The target was a DUF1877 family protein from a Planctomycetales bacterium.

Target sequence: MSVESGLGRGAYIVLTREDAKELFSQEGDAAVRTVAERLRNSKKHIELDLVLECGTSWDPIHRALTDGTLNQDVEDFPLDHCVLGGKRLHEGKDFEAILIRPDIVPHVAAGMHDLKRAEFTERYMALDPAAYGKQPTEAEGDETWAMLKLIRQLFEDAGNEHAAVLFTVAR

Starting nanobody, numbered sequentially along its chain: EVKLVESGGGLVQPGGSLRLSCAASGSLLRFPVNGWYRQTPGKQRDLVADITTSGETIYGDSVKGRFTISRDNTKNTVYLQMNSLKPEDTAVYYCYGYSPSNDRYWGQGTQVTVSS

Structure prediction before any mutation:
């Protein structure tokens, strides 16, 4: 049963130098969103493994790695930068576009690398059902951990290329 | 308002050593990442090294094994020990801090010149 039918599906995009330059030149939420969505759906980027669709897993990931909420202002570097903690490129709440600069990407990757499955599972299972909006389950925890490993690999690869990473989700 | 001030640059012969310092006007703990970039005329700033509050370090490929970054939170100072200097290390070296607001703060820069 899906009680979260309106929850946004997120994606991570490794930004080429040209992508980052284009994205930084945009003014206003509509322009930023247009570029982010184009990059997310770009056949070229998808074929180069520069796009990772993470579904709704970004939500429990951010909560488990920070304070149990979707607070963007938690200061718990580097893990607070895995989803919502980077540079916001948007002002409204219609979508998220969160940038991790190339010099920061390797530190976030290292933080995820050092995180053990058992520690993540403990944090995820401790999520407050009232705040999270549902009961944490072992099956969802396993799926969420599997996605976190893919996100870690994306950050490691981006770090090796000295690239920025964009997280985006439409609400 | 936190300010970063570099010192320790100068002229040195190839193979020599220098130690750069970056003094913060407030607590370094306000910066989850501190580091050093360098810039030659007409080029973008390149990462030299950075260090997190937990002590994790990253070095640029051209300086790995020769340079060492460290931080002293009691003195609010970041250090860059530069050994086995080469002419290609000649640049203006900038200290930086990455803040919780996701901005980077830069010092004024200090010139390092490696020449015989």
């Amino acid at each position: 049963m899906s009680v979260e039918s309106g929850l946004g599906r997120g994606a991570y995009i490794v930004l080429t130098r040209e992508d980052a330059k284009e994205l930084f030149s945009q003014e206003g939420d509509a322009a930023v969103r247009t570029v982010a969505e184009r990059l997310r759906n770009s056949k070229k980027h998808i074929e180069l493994d520069l796009v990772l669709e993470c579904g709704t897993s970004w939500d429990p990931i951010h909560r488990a790695l920070t304070d149990g909420t979707l607070n963007q202002d938690v200061e718990d570097f580097p893990l607070d930068h895995c989803v919502l903690g980077g540079k916001r490129l948007h002002e409204g709440k219609d979508f998220e576009a969160i940038l991790i600069r190339p010099d920061i990407v390797p530190h976030v990757a290292a933080g995820m690398h050092d995180l053990k499955r058992a520690e993540f599972t403990e944090r995820y299972m401790a999520l407050d059902p009232a705040a999270y909006g549902k009961q944490p389950t072992e099956a969802e925890g396993d799926e969420t951990w599997a996605m976190l490993k893919l996100i870690r690999q994306l950050f490691e690869d981006a770090g090796n290329e000295h690239a920025a990473v964009l997280f985006t989700v439409a609400r | 308002e936190v300010k970063l001030v570099e010192s320790g640059g100068g002229l040195v012969q190839p193979g020599g050593s220098l130690r750069l310092s970056c003094a913060a006007s407030g607590s370094l703990l306000r910066f989850p990442v501190n580091g050093w970039y360098r810039q030659t005329p007409g080029k973008q700033r390149d990462l030299v090294a950075d260090i997190t509050t937990s002590g994790e370090t990253i070095y640029g490929d051209s300086v790995k094994g020769r340079f060492t970054i460290s931080r002293d939170n009691t003195k609010n100072t970041v250090y860059l020990q530069m050994n086995s200097l080469k002419p290609e290390d000649t640049a203006v070296y900038y200290c930086y801090g990455y803040s919780p607001s996701n901005d980077r703060y830069w010092g004024q820069g200090t010139q390092v010149t490696v020449s015989s």

All structures and binding effects described here were computed rather than measured.

## Design 1: T53N

With T53N in place, predicted binding rose sharply. In the binder's CDR2, T53 had made no steady contact, whereas asparagine grazed target F77. Binder P100 also stopped packing against target E75. These small changes did not explain so large a gain. The design became the running best.

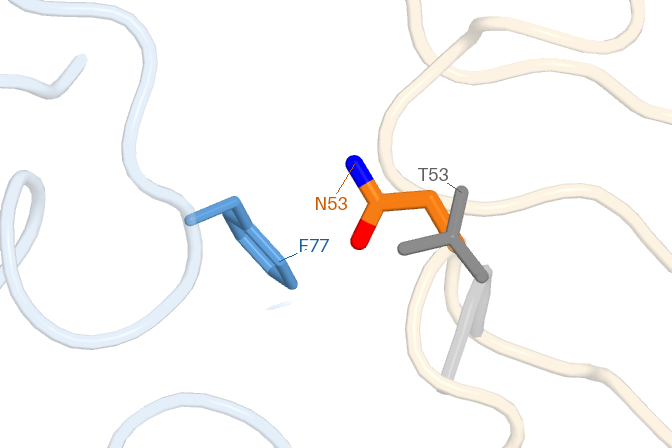
T53N beside target F77, with the old side chain gray, the new one orange and target residues blue. Only one of the repeated predictions is pictured each time, with dashes for its possible hydrogen bonds; the text follows the consensus of the predictions, so the two can differ.

## Design 2: D50A, Y98F and S101D

After D50A, Y98F and S101D, the binder was predicted to hold the target far more loosely than the running best did. Binder D50 had hydrogen-bonded to target H107, binder Y98 had done so to target H81, and binder S101 had brushed target K87. The variant had no reliable binding position, and no single mutation could be blamed from this result. All three were dropped.

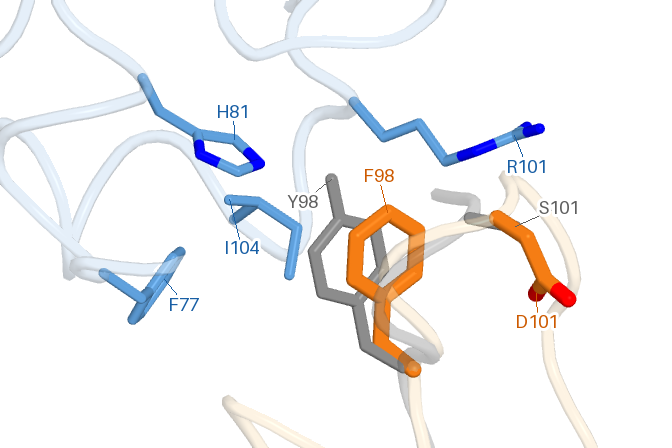
Y98F and S101D laid onto the earlier design's pose, with target F77, H81, R101 and I104.

## Design 3: N102K

The predicted verdict on N102K was a gain. This CDR3 asparagine had hydrogen-bonded to target H81 and rested against G86 and K87. Lysine gave up that bond but lay along target H81, G85, G86 and K87, hydrogen-bonding to the G85 backbone and, through its own backbone, to target R101. Its longer chain probably covered this loop better. The mutation was carried forward.

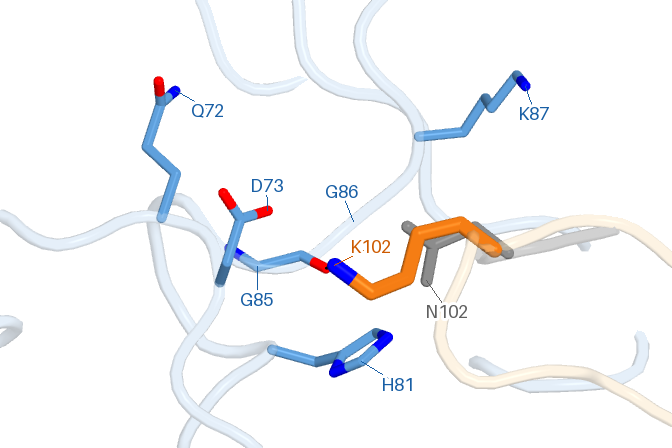
N102K with target D73, H81, G85, G86 and K87.

## Design 4: P32Y

With P32Y, predicted binding stayed level. The CDR1 proline had packed against target F77, and the larger tyrosine reached E75 and H81 as well. Binder P100 also regained its packing with target E75. The added contact brought no evident benefit, and the running best stood.

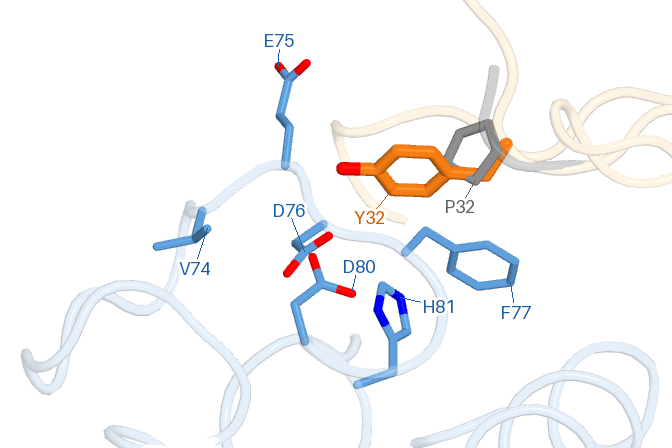
P32Y with target E75, F77 and H81.

## Design 5: T52S

After T52S, the modelled grip was looser than that of the running best. The CDR2 threonine had packed against target H107, but serine only skimmed H107 and F77. Losing the methyl group may have loosened the fit in this setting, although binder Y37 gained contact with target D103. Threonine was retained.

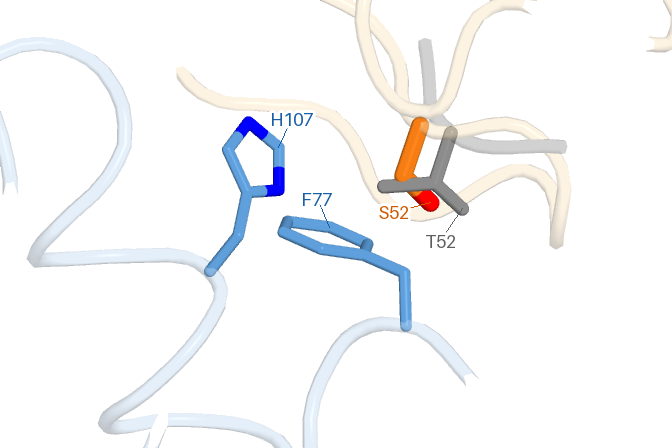
T52S with target F77 and H107.

## Design 6: D50A

D50A alone produced a large predicted loss. The CDR2 aspartate had both packed against and hydrogen-bonded to target H107, on a helix. Alanine could not supply that bond, and the binder found no dependable placement. The carboxylate–histidine pair thus appeared to be an anchor, and D50 stayed.

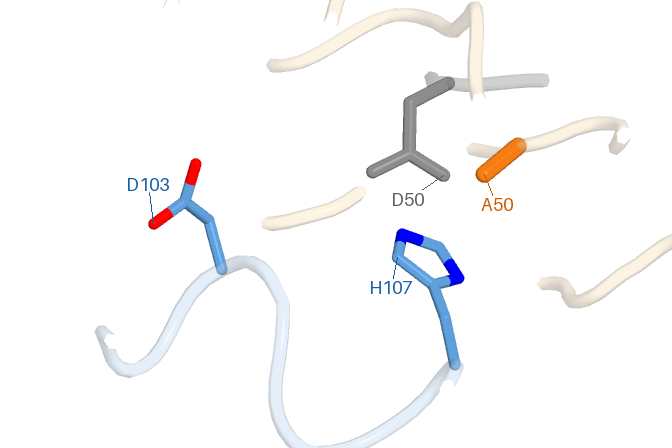
D50A with target D103 and H107.

## Design 7: Y98Q

With Y98Q, predicted binding fell steeply. The CDR3 tyrosine had hydrogen-bonded to target H81 while packing against H81 and target I104. With glutamine, the complex could not be modelled reliably. Although glutamine can form hydrogen bonds, it probably lacked the reach and flat surface to span both residues. It was rejected.

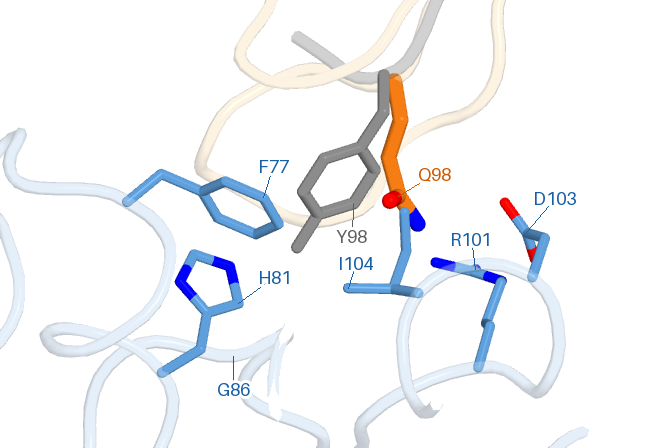
Y98Q laid onto the earlier design's pose, with target F77, H81, R101 and I104.

## Design 8: D103Q

After the binder mutation D103Q, the predicted hold was much weaker than in the running best. This CDR3 aspartate had formed a salt bridge with target K87, which neutral glutamine hardly reached. Binder E56 also came near the like-charged target D114, while binder P100 packed against target E75. The lost charge pair was the likeliest cause, and aspartate was kept.

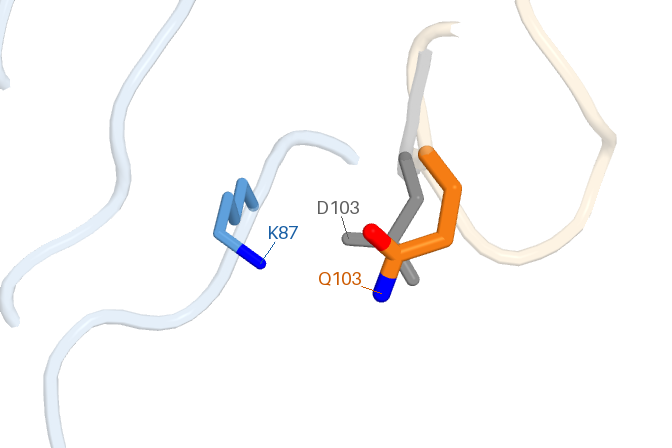
Binder mutation D103Q with target K87.

## Design 9: K102D

The predicted verdict on K102D was a heavy loss. Of lysine's contacts along the target loop, the short aspartate kept only packing against K87. Binder D103 lost its salt bridge to that residue, binder R104 stopped packing against target R101, and binder E56 again approached target D114. Since similarly sized asparagine had been tolerated, negative charge near target D73 may have contributed. Lysine remained.

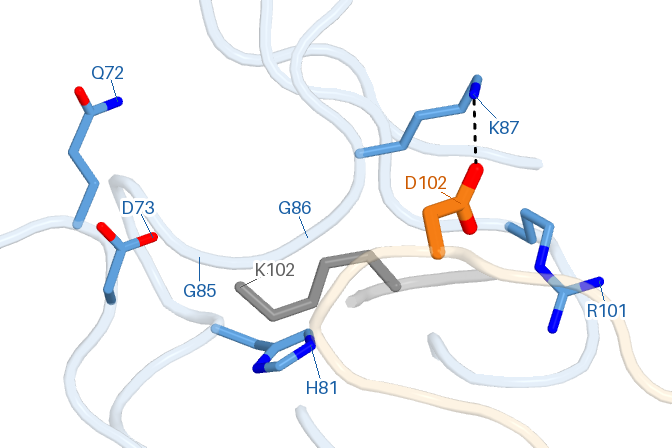
K102D with target D73, H81, G85, G86, K87 and R101.

## Design 10: V33F

With V33F, predicted binding dropped sharply. The CDR1 valine had nestled among target F77, I104 and H107, but phenylalanine gave no trustworthy arrangement of the complex. Its ring was presumably too large for a space that valine already filled. The mutation was discarded.

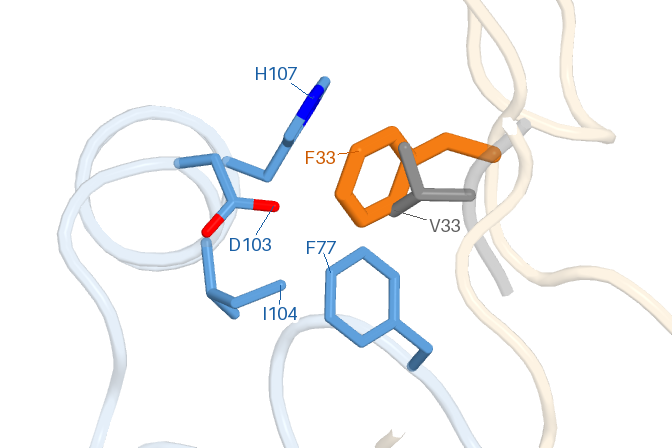
V33F with target F77, D103, I104 and H107.

## Design 11: R104H

After R104H, the binder was expected to hold about as tightly as the running best. This CDR3 arginine had formed a salt bridge with target D103 but pressed against the like-charged target R101. Histidine packed against both and hydrogen-bonded to target D103. Binder Y37 also met that aspartate, while binder K102 lost its backbone bond to target R101. Reduced repulsion may have balanced the lost interactions. The mutation was not adopted.

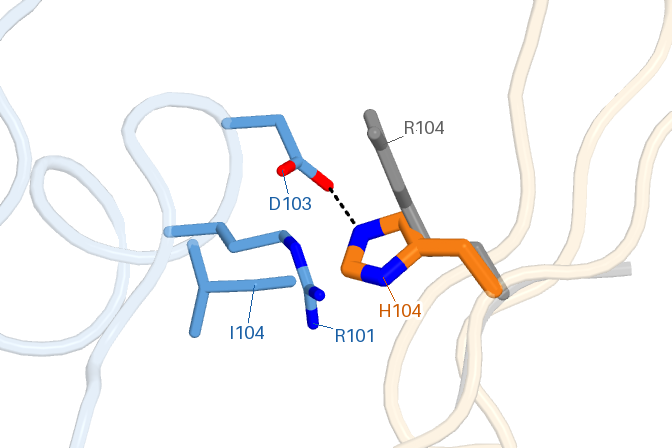
R104H with target R101, D103 and I104.

## Design 12: S101V

S101V brought a large predicted loss. The CDR3 serine had only brushed target K87, and valine made no steady contact. However, the neighboring binder K102 lost its packing against target H81, suggesting that the branched side chain disturbed the shape of the loop. Serine was retained.

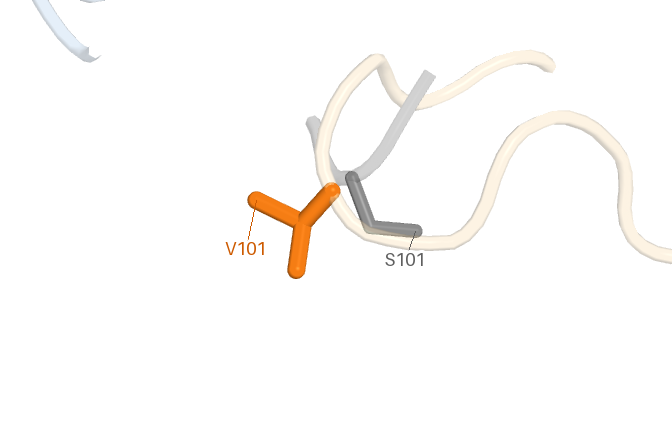
S101V, with no target residue close enough to be drawn.

## Design 13: Y98F

With Y98F alone, predicted binding fell severely. Phenylalanine preserved the ring that had packed against target H81 and I104 but lacked the hydroxyl that bonded to H81, and no reliable complex emerged. Together with Y98Q, this suggested that the position needed both ring and hydroxyl. Tyrosine stayed.

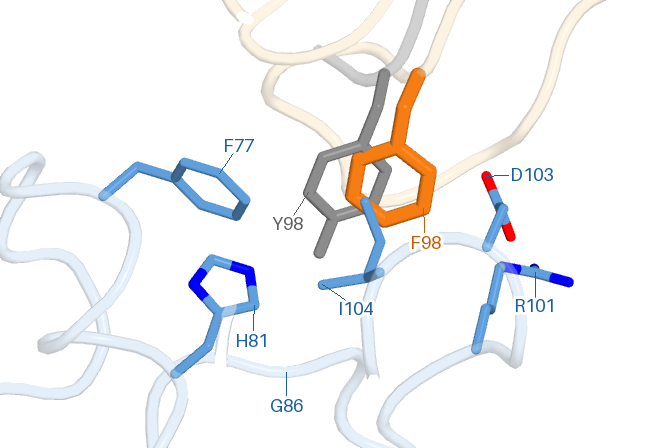
Y98F with target F77, H81, R101 and I104.

## Design 14: D50Y

After D50Y, the modelled hold was far looser than that of the running best. Tyrosine packed against target D103 and H107 but did not reproduce aspartate's hydrogen bond to H107. Both a smaller and a larger replacement had now fared badly, pointing to that bond as the likely requirement. The mutation was dropped.

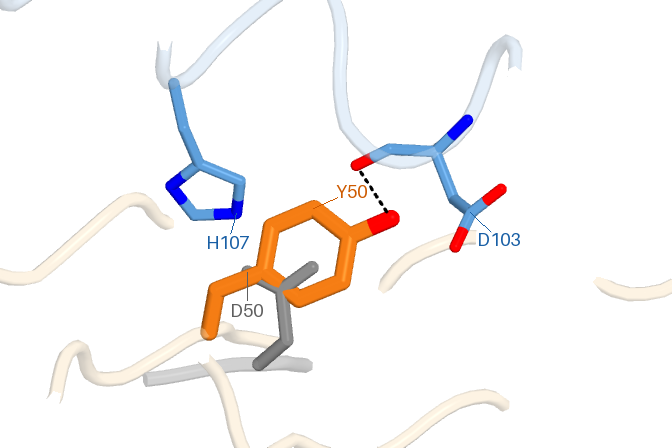
D50Y with target D103 and H107.

## Design 15: P32Y, P100K and R104I

The predicted verdict on P32Y, P100K and R104I together was a gain. Binder Y32 added target H81 to proline's contact with F77. In CDR3, K100 packed against and formed a salt bridge with target E75, which proline had only grazed. Binder I104 gave up arginine's salt bridge to target D103 but packed against target R101 without repulsion. Binder Y37 now packed against and hydrogen-bonded to target D103, and binder Y98 reached target R101.

Better charge matching was a plausible explanation, since P32Y alone had been neutral, but no single mutation could be credited. All three were carried forward.

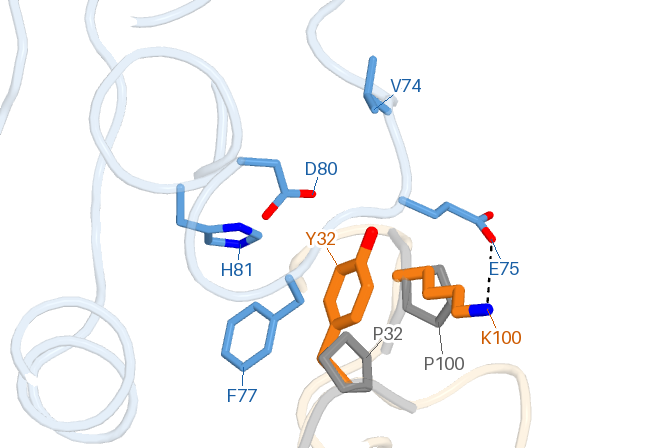
P32Y and P100K with target E75, F77 and H81.

## Design 16: N34V, T52S and E56V

With N34V, T52S and E56V, predicted binding was essentially unchanged. Binder position 34 made no steady contact with either side chain, and position 56 skimmed target H107 in both forms. Serine at 52 weakened the packing against target F77 and H107, and binder D103 lost a salt bridge with target R101. The contacts did not reveal why T52S, costly earlier, was tolerated in this combination. None of the three was kept.

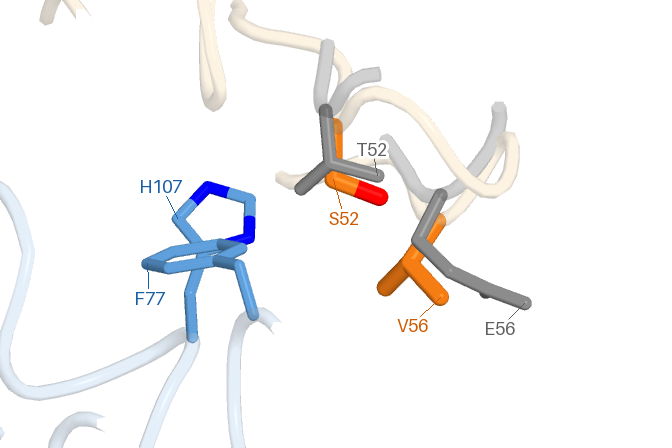
T52S and E56V with target F77 and H107.

## Design 17: S101G

After S101G, the predicted grip roughly matched that of the running best. Glycine, like serine, made only glancing contact with target K87. Set beside S101V, this suggested that the position needed a small residue more than a hydroxyl. The running best stood.

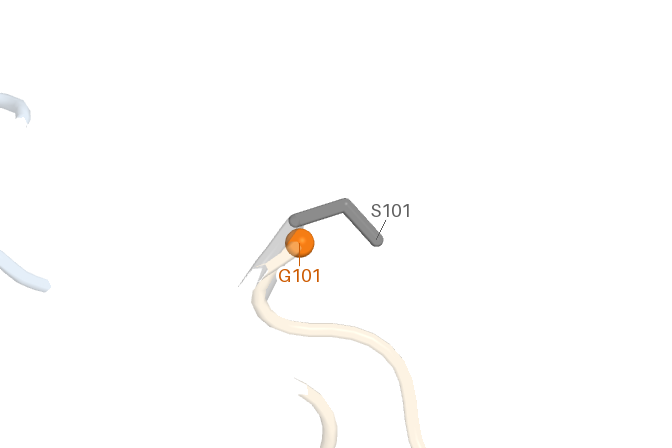
S101G, with no target residue close enough to be drawn.

## What the predictions favored

The best design overall was design 15, which carried P32Y, T53N, P100K, N102K and R104I and was predicted to bind far better than the starting nanobody.

Final sequence: EVKLVESGGGLVQPGGSLRLSCAASGSLLRFYVNGWYRQTPGKQRDLVADITNSGETIYGDSVKGRFTISRDNTKNTVYLQMNSLKPEDTAVYYCYGYSKSKDIYWGQGTQVTVSS

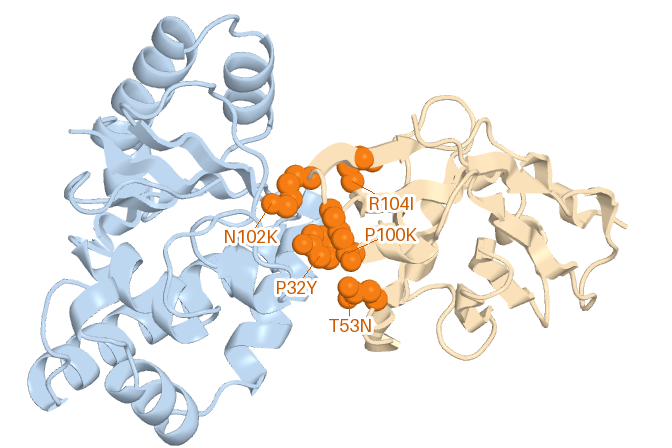
The final complex, with the target pale blue, the binder pale orange and side chains that differ from the start as orange spheres.

The predictions favored a binder anchored on two target histidines, with aspartate at binder position 50 bonding to H107 and tyrosine at 98 bonding to H81. Between them, target F77, I104 and H107 suited a compact valine at binder position 33. Threonine was the safer choice at 52, and asparagine was preferred at 53 for reasons the contacts left unclear. Binder I58 against target P106 and H107, and binder Q44 bonding to target R17, completed this surface but were never varied.

In CDR3, the models favored complementary charges. Binder K102 lay along the target's G85–K87 loop and, in the final complex, paired with target D73, while binder D103 paired with target K87 and R101. Lysine at 100, facing target E75, and isoleucine at 104, against target R101, were favored as part of a group with Y32. The changes to avoid were removing either histidine hydrogen bond, placing a bulky ring at binder position 33 or a branched residue at 101, making 102 acidic, and neutralizing 103.